Side-chain recognition between a minibinder and UPF0225 protein HQ393_02595

The target, UPF0225 protein HQ393_02595 from Betaproteobacteria: MPVTSTVKAEPCPCGGAQYQQCCQPYHQGHRVETPEQLMRSRYSAYVLGLEDYLLASWHASTRPSQLDLNEEPKAKWLGLTVHHAESDGDQGVVSFVARYKVGGRAYRLSEHSRFVREEGRWFYVDGEVAES

The starting design, a 70-residue minibinder: QNPFAMLRQMRKNPDPMAALVMYHQMQARLDELRASPDAGSPAVQREIRDLEYAIREYEEYQRRLRRRRQ

Co-folded model of the target and the binder:
């Protein structure tokens, strides 16, 4: 007898292909290769509430002790637009706009984010709010 | 969650996504409490005052950071 399985096909929150072929491999431990891949996977992690992934991909010098992003009222993420991504050796930057809603109101975040690569792994360092 | 604990967490967080979401969560909670039927109770009024203080302190903190970067 053939065994049928149901695989949930979901668009990736970051705007890429389906989640299983976009950010899910990174959330499951596959190594990201670029600052843009890390930023997109972190955006998807914010959408999906994957706090352990966010902390693990954070550079230790800036890593917070915990995240409480699932407290009410929860943010509902509306989309991501990457404007610029660049790396030079072991340093990288990404500029993006994220849109979200909290308590029935919509907001935009424009950010310039910094990344470093150590021992072949990219880490998020910090970001600055930017004019969009 | 305690507004003062949230304020400390937002100031320490280098990721604007997390900090701004938390800031707007405080604003949304404040709006909710002000519209509540229980808004007049001492407990709700205390939470309103604590949220107003935390929001104001974070906004002032952000203004100071932006002045330093100019």
């Amino acid at each position: 007898m053939p065994v049928t399985s149901t695989v949930k096909a979901e668009p990736c929150p970051c705007g890429g292909a389906q989640y299983q072929q976009c950010c899910q491999p990174y959330h499951q431990g596959h190594r990201v290769e670029t600052p843009e891949q890390l930023m997109r996977s972190r955006y998807s992690a914010y959408v999906l509430g994957l706090e352990d992934y966010l902390l693990a991909s954070w550079h230790a010098s800036t890593r917070p002790s915990q995240l409480d992003l699932n407290e009410e009222p929860k943010a509902k993420w509306l989309g991501l637009t990457v404007h610029h991504a660049e790396s030079d050796g072991d340093q990288g930057v990404v500029s993006f706009v994220a849109r979200y809603k909290v308590g029935g109101r919509a907001y935009r975040l424009s950010e310039h984010s910094r990344f470093v690569r150590e021992e072949g792994r990219w880490f998020y360092v910090d970001g600055e709010v930017a004019e969009s | 969650q305690n507004p003062f604990a949230m304020l400390r967490q937002m100031r320490k967080n280098p990721d604007p996504m997390a900090a701004l979401v938390m800031y707007h969560q405080m604003q949304a909670r404040l709006d909710e409490l002000r519209a509540s039927p229980d808004a007049g109770s001492p407990a709700v009024q205390r939470e309103i005052r604590d949220l107003e203080y935390a929001i104001r302190e974070y906004e002032e903190y952000q203004r100071r950071l932006r002045r330093r970067r100019q």

The site centred on a hydrophobic patch formed by target Tyr43, Tyr46, Trp77, Phe96, Tyr100 and Leu109, against which the binder's second helix laid Pro16, Met17, Ala18, Leu20 and Val21. On one side, a binder loop met target Arg42, Trp58 and Gly127. On the other, binder Gln25 reached the target loop containing Glu71 and Pro73.

All structures and outcomes described here were predicted by a model, and none came from experiment. Mutations always refer to the binder.

1. The mutant p.Ala18Pro + p.Arg34Lys performed about the same in silico as the starting design, which was retained. Proline rested against target Tyr46 just as alanine had, and was probably tolerated because it lay in the first turn of the second helix, where its ring costs least. Position 34 made no lasting target contact with either side chain.

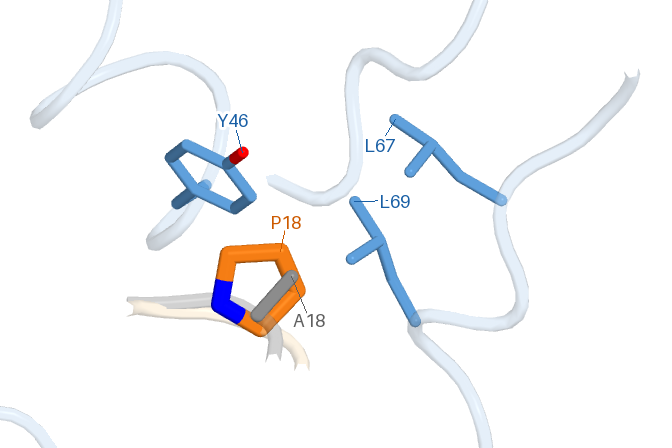
The p.Ala18Pro site, with the old side chain in gray, the new one in orange, and target Tyr46, Leu67 and Leu69 in blue. Throughout, dashed lines are the polar contacts of just the one model drawn; the discussion ignores those that don't recur across predictions.

2. Predicted binding was essentially unchanged by p.Pro14Leu + p.Arg66Leu, and neither mutation was kept. In the binder loop, Pro14 had touched target Trp58, Thr62 and Asp126 and shared a backbone hydrogen bond with Gly127, whereas leucine only grazed Trp58. In the third helix, position 66 lost a marginal contact with target Val129. A new salt bridge from binder Arg69 to target Glu128 may have offset these losses.

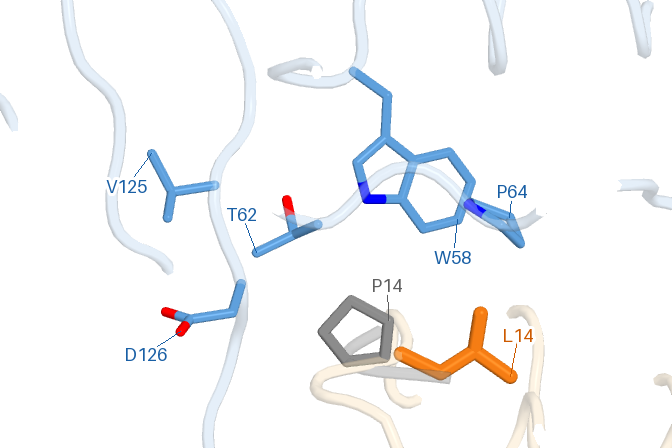
The p.Pro14Leu site beside target Trp58, Thr62 and Asp126.

3. With p.Ala18Tyr + p.Leu20Met, predicted affinity was far higher, and this mutant became the best design so far. Where alanine had reached only target Tyr46, tyrosine also covered Leu67 and Leu69. Binder Met20 preserved the contact with target Leu109 and extended to Val129. Both helix positions plausibly buried more hydrophobic surface, although their contributions could not be separated.

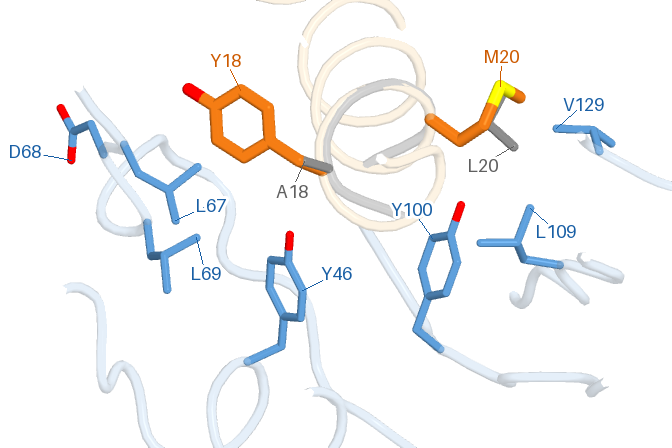
The mutations p.Ala18Tyr + p.Leu20Met among target Tyr46, Leu67, Leu69, Leu109 and Val129.

4. The pair p.Val21Ile + p.Gln25Asn underperformed the best design so far by a wide margin in silico. Binder Gln25 had hydrogen-bonded to the backbone of target Glu71 and Pro73; asparagine, one methylene shorter, merely brushed Pro73 and Lys74. Binder Ile21 stayed on target Trp77 but exchanged Tyr100 for Tyr46 and Leu69. Either the shortened reach or the rearranged core could have been responsible.

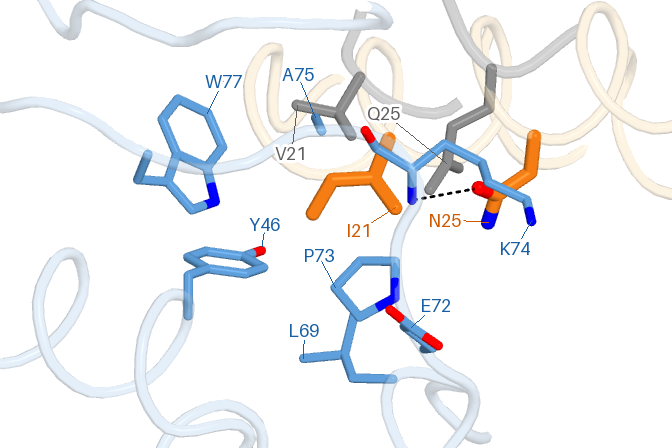
The mutations p.Val21Ile + p.Gln25Asn with target Tyr46, Leu69, Pro73, Lys74 and Trp77.

5. Predicted binding was much weaker for p.Tyr18Phe + p.Gln25Leu. Lacking its hydroxyl, the ring at position 18 retained target Leu69 but left Tyr46 and Leu67. Leucine at 25, whose side chain cannot form hydrogen bonds, released the target loop and touched only Val102. Each mutation thus removed a polar group and lost packing as well.

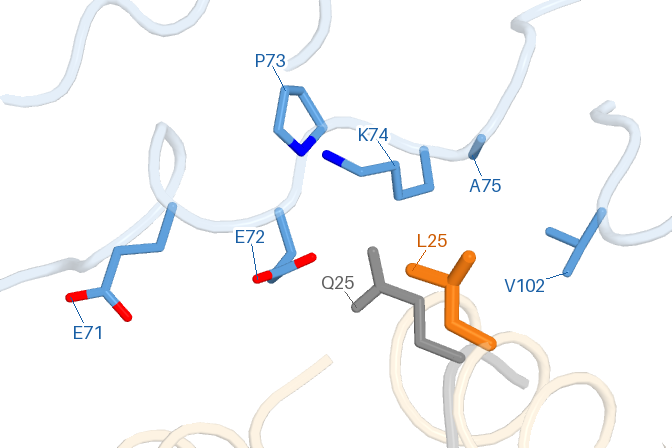
The p.Gln25Leu site with target Glu71, Pro73 and Val102.

6. The mutations p.Met6Tyr + p.Asp15Pro lowered predicted affinity. Asp15, in the binder loop, had formed a salt bridge with target Arg42 and a hydrogen bond with Tyr46. Proline could supply neither and met only target Trp58, a likely source of the decline. In the first helix, Tyr6 also gave up methionine's contact with target Glu71.

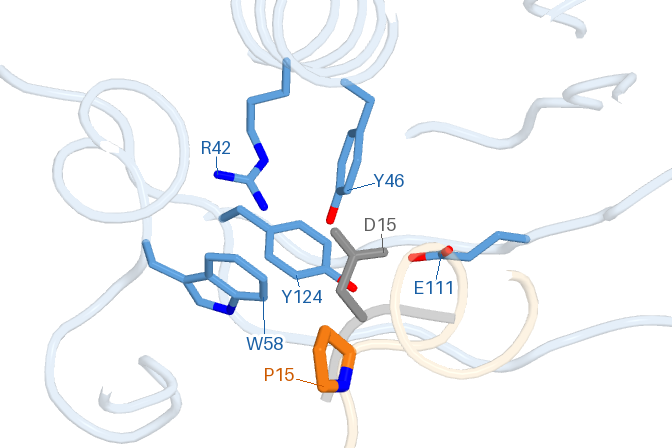
The p.Asp15Pro site with target Arg42, Tyr46, Trp58 and Tyr124.

7. The mutant p.Gln1Ser + p.Glu32Gln outperformed the best design so far in silico and replaced it. At the binder's N-terminus, glutamine had simply leaned on target Glu71, while serine hydrogen-bonded to it through both backbone and side chain. Binder Arg29 gained a salt bridge to the same glutamate and a hydrogen bond to the backbone of target Glu72. Position 32, in the second helix, went from no stable contact to skimming target Pro73, and removing its charge may also have eased the approach to this acidic loop.

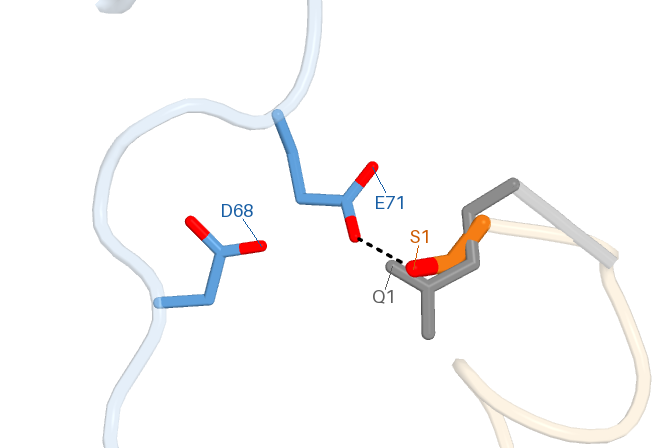
The p.Gln1Ser site near target Asp68 and Glu71.

8. For p.Gln9Met + p.Met22Phe, predicted binding was weaker. Position 9 in the first helix remained clear of the target, and Phe22 in the second lay against target Glu71 as methionine had. The backbone hydrogen bond from binder Ser1 to that glutamate disappeared, perhaps because the rigid ring disturbed the local fit.

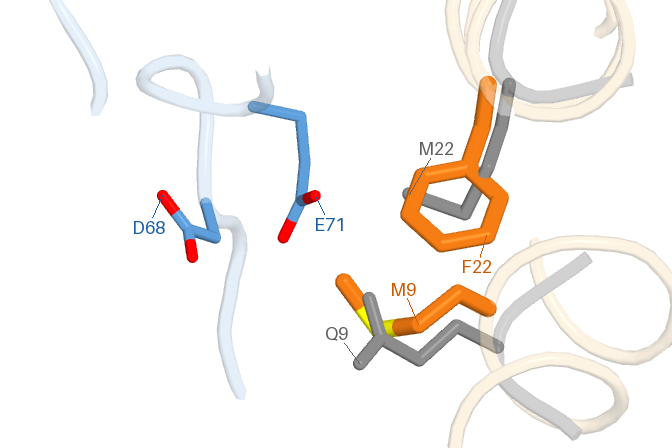
The mutations p.Gln9Met + p.Met22Phe, shown with target Asp68 and Glu71.

9. Predicted affinity fell steeply with p.Ser1Asn + p.Gln25Arg. Asparagine lost serine's hydrogen bonds to target Glu71, and binder Arg29 lost its salt bridge there. Arg25 preserved glutamine's bonds to the target backbone and added one to Asp68. Bonding at position 25 was therefore apparently insufficient when the surrounding network loosened.

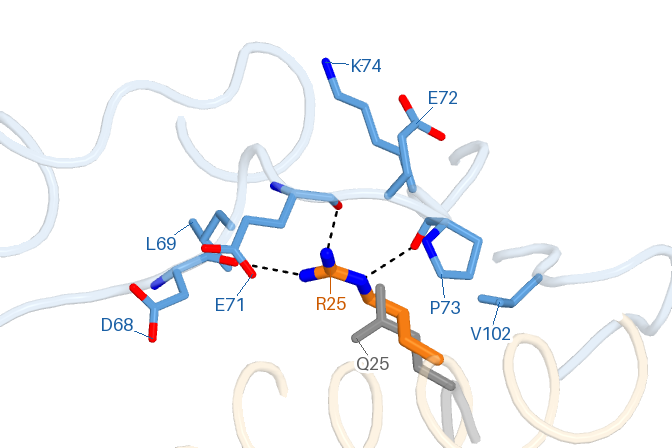
The p.Gln25Arg site with target Asp68, Glu71, Pro73 and Val102.

10. The combination p.Met10Ala + p.Ala19Ser gave stronger predicted binding and was carried forward as the best design so far. Neither position, in the first and second helices respectively, held a persistent target contact before or after. The contacts did not explain the gain.

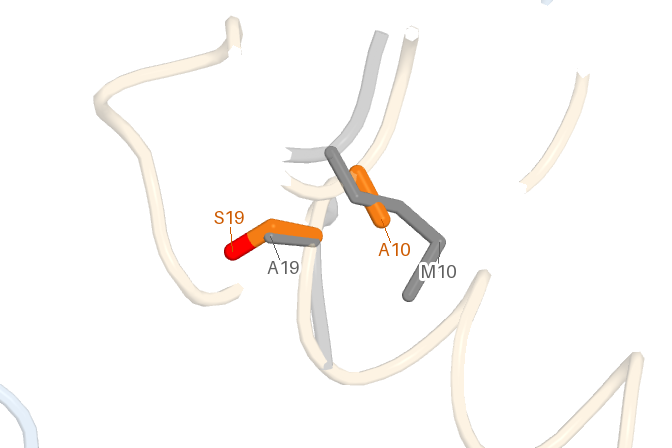
The mutations p.Met10Ala + p.Ala19Ser, with no target residue near enough to be drawn.

11. In silico, p.Met17Leu + p.Gln25Lys greatly underperformed that design. Binder Met17 had nestled among target Tyr43, Tyr46, Trp77, Phe96 and Leu109. Leucine left Tyr43 and Phe96 for Ala98 and Tyr100, suggesting that a branched chain fitted the pocket differently. Binder Lys25 still hydrogen-bonded to the target loop but lost packing against Glu71 and Val102, so neither mutation could be singled out.

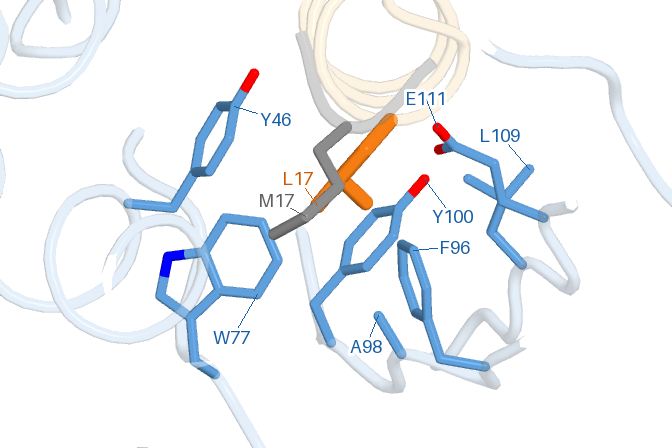
The p.Met17Leu site among target Tyr46, Trp77, Phe96, Ala98, Tyr100 and Leu109.

12. The mutant p.Arg29Glu + p.Arg69Lys had far lower predicted affinity. The charge reversal in the second helix removed the salt bridge to target Glu71 and placed a carboxylate near Glu72, while binder Ser1 lost its hydrogen bonds. In the third helix, Lys69 still touched target Glu128 but no longer formed a salt bridge. Both changes probably reduced the match to acidic parts of the target.

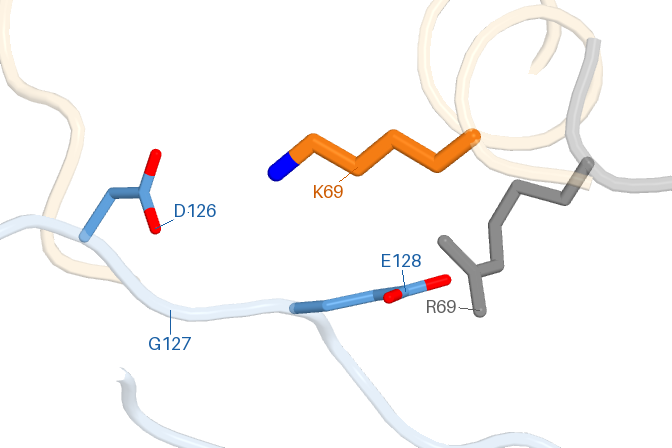
The p.Arg69Lys site beside target Asp126, Gly127 and Glu128.

13. Much weaker predicted binding followed p.Val21Ala + p.Gln32Phe. Binder Val21 had spanned target Trp77 and Tyr100; alanine touched Tyr100 and Pro73 but not the tryptophan, probably leaving the core underfilled. Phe32 found no stable partner in place of glutamine's faint contact with target Pro73, and binder Ser1 again lost its bonds to target Glu71.

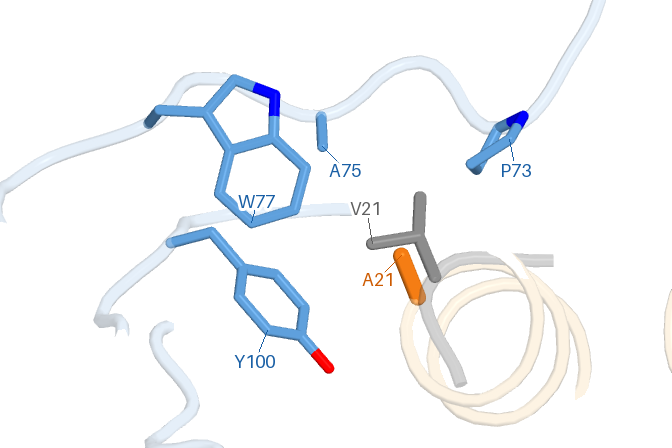
The p.Val21Ala site with target Pro73, Ala75, Trp77 and Tyr100.

14. The pair p.Met6His + p.Asn13Met sharply lowered predicted affinity. In the binder loop, Asn13 had rested on target Trp58, whereas methionine lay against Val129 and made a backbone hydrogen bond with Gly127. Binder Pro14 also left target Trp58, binder Lys12 approached the like-charged target Arg114, and position 6 lost a slight contact with target Glu71. The loop's new arrangement may have cost more than it gained.

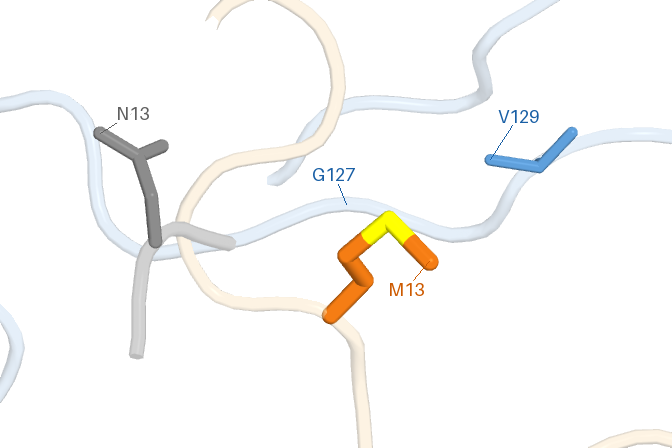
The p.Asn13Met site with target Gly127 and Val129, the old binder superimposed on the new pose.

15. With p.Pro16Val + p.Met20Tyr, the design underperformed severely in silico. Binder Pro16 had begun the second helix against target Leu109, Glu111, Gly127 and Val129, with binder Met20 sharing the two aliphatic partners. The mutant could not be placed reliably on the target, so there were no new contacts to interpret. An altered helix start or crowding by tyrosine remained conjecture.

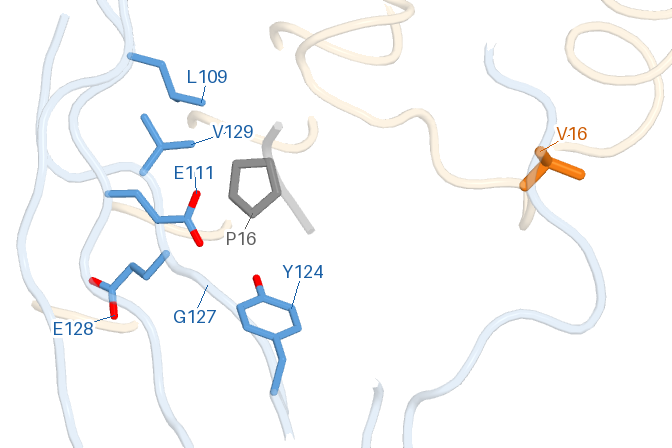
The p.Pro16Val site with target Leu109, Glu111, Gly127 and Val129, the mutant superimposed on the earlier design's pose.

16. Predicted binding was far weaker with p.Ala28Leu + p.Arg69Met. In the second helix, Leu28 kept alanine's contact with target Pro73 and added Val102. Binder Met69 remained against target Glu128 but, being neutral, could not form the salt bridge. That loss, shared with the Lys69 mutant, offered a plausible cause, although a penalty from the larger Leu28 was not excluded.

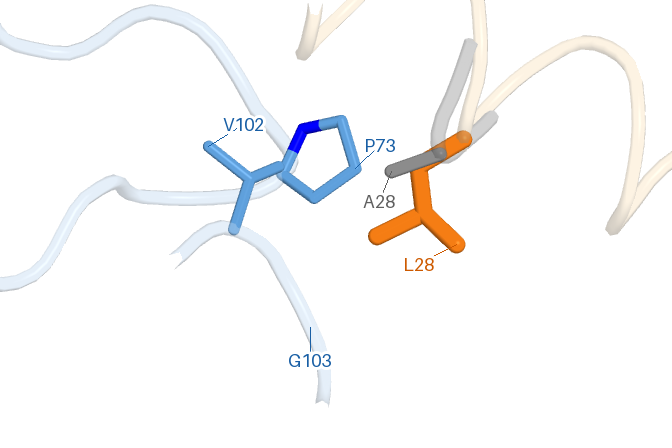
The p.Ala28Leu site near target Pro73, Val102 and Gly103.

17. The mutations p.Asp15Gln + p.Arg69Gly gave much lower predicted affinity. Together they removed the salt bridges to target Arg42 and Glu128, and the binder adopted a different pose. Its Gln15 had no lasting partner and its Gly69 scarcely reached target Gln66. The charge pairs may have helped to orient the binder.

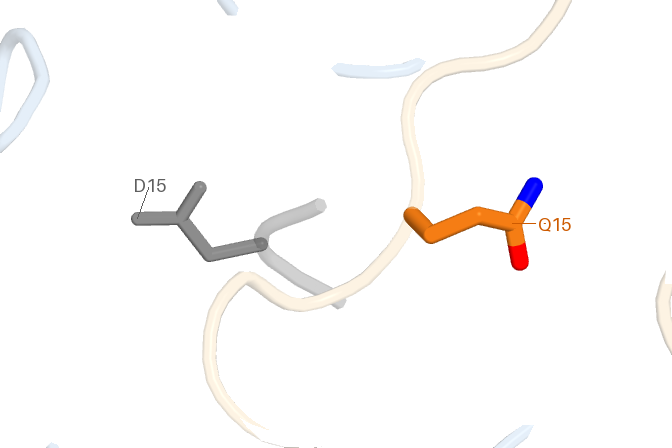
The p.Asp15Gln site, the old binder superimposed on the new pose, with no target residue near enough to be drawn.

18. The mutant p.Pro16Asp + p.Arg29Tyr underperformed in silico. Aspartate abandoned proline's contacts and met only target Tyr124, consistent with a carboxylate being ill suited to a largely nonpolar patch beside target Glu111. Binder Tyr29 touched target Pro73 in place of arginine's polar bonds to Glu71 and Glu72, and the pose shifted.

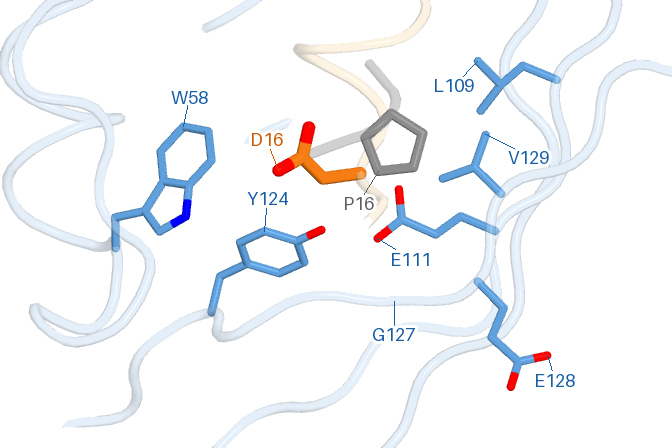
The p.Pro16Asp site with target Leu109, Glu111, Tyr124 and Val129.

19. For p.Tyr18Pro + p.Ile48Met, predicted binding was much weaker. Proline retained target Tyr46 but lost Leu67 and Leu69, and binder Met20 slipped off target Val129. Position 48, in the third helix, stayed out of contact. Since proline had earlier been tolerated in place of alanine, the decline more likely reflected the missing tyrosine than a broken helix.

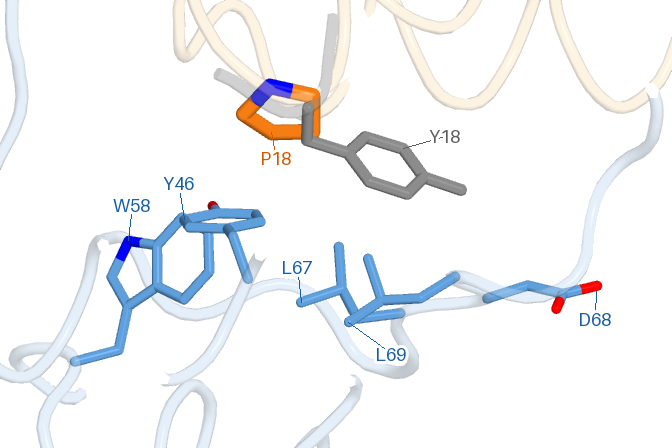
The p.Tyr18Pro site with target Tyr46, Leu67 and Leu69.

The best design overall was mutant 10, which carried p.Gln1Ser + p.Met10Ala + p.Ala18Tyr + p.Ala19Ser + p.Leu20Met + p.Glu32Gln. It far outperformed the starting design in silico, and its interface was predicted with confidence.

Its sequence: SNPFAMLRQARKNPDPMYSMVMYHQMQARLDQLRASPDAGSPAVQREIRDLEYAIREYEEYQRRLRRRRQ

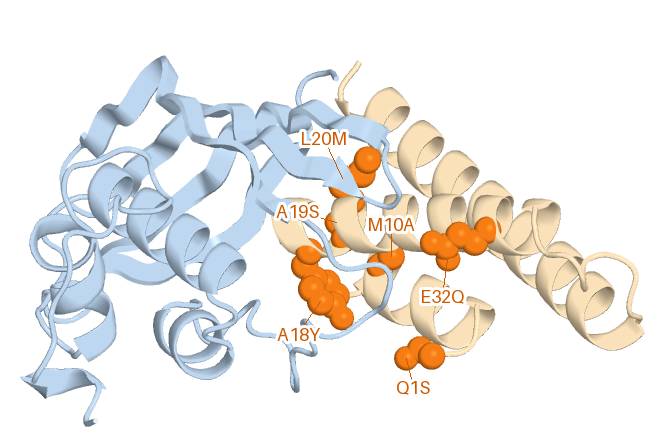
The whole final complex, with the target in pale blue, the binder in pale orange and the side chains that differ from the start as orange spheres.

Because mutations came in pairs, the preferences of single positions remained inferences. At the centre, the predictions favored a closely fitted hydrophobic face on the binder's second helix: Pro16 and Met20 over target Leu109 and Val129, unbranched Met17 in the aromatic pocket, a large Tyr18 reaching target Tyr46, Leu67 and Leu69, and a medium-sized Val21 against target Trp77 and Tyr100.

Around that core they favored matched polar groups: an acid at binder position 15 for target Arg42, glutamine at 25 for the backbone of target Glu71 and Pro73, serine at 1 and arginine at 29 for target Glu71, and arginine at 69 for target Glu128. Binder His24 and Asp31 paired with target Tyr100 and Arg105, respectively, but were never varied. The predictions argued against shrinking Tyr18, resizing Val21, replacing Pro16 or Gln25, breaking the flanking salt bridges, or bringing new negative charge near the target's glutamates.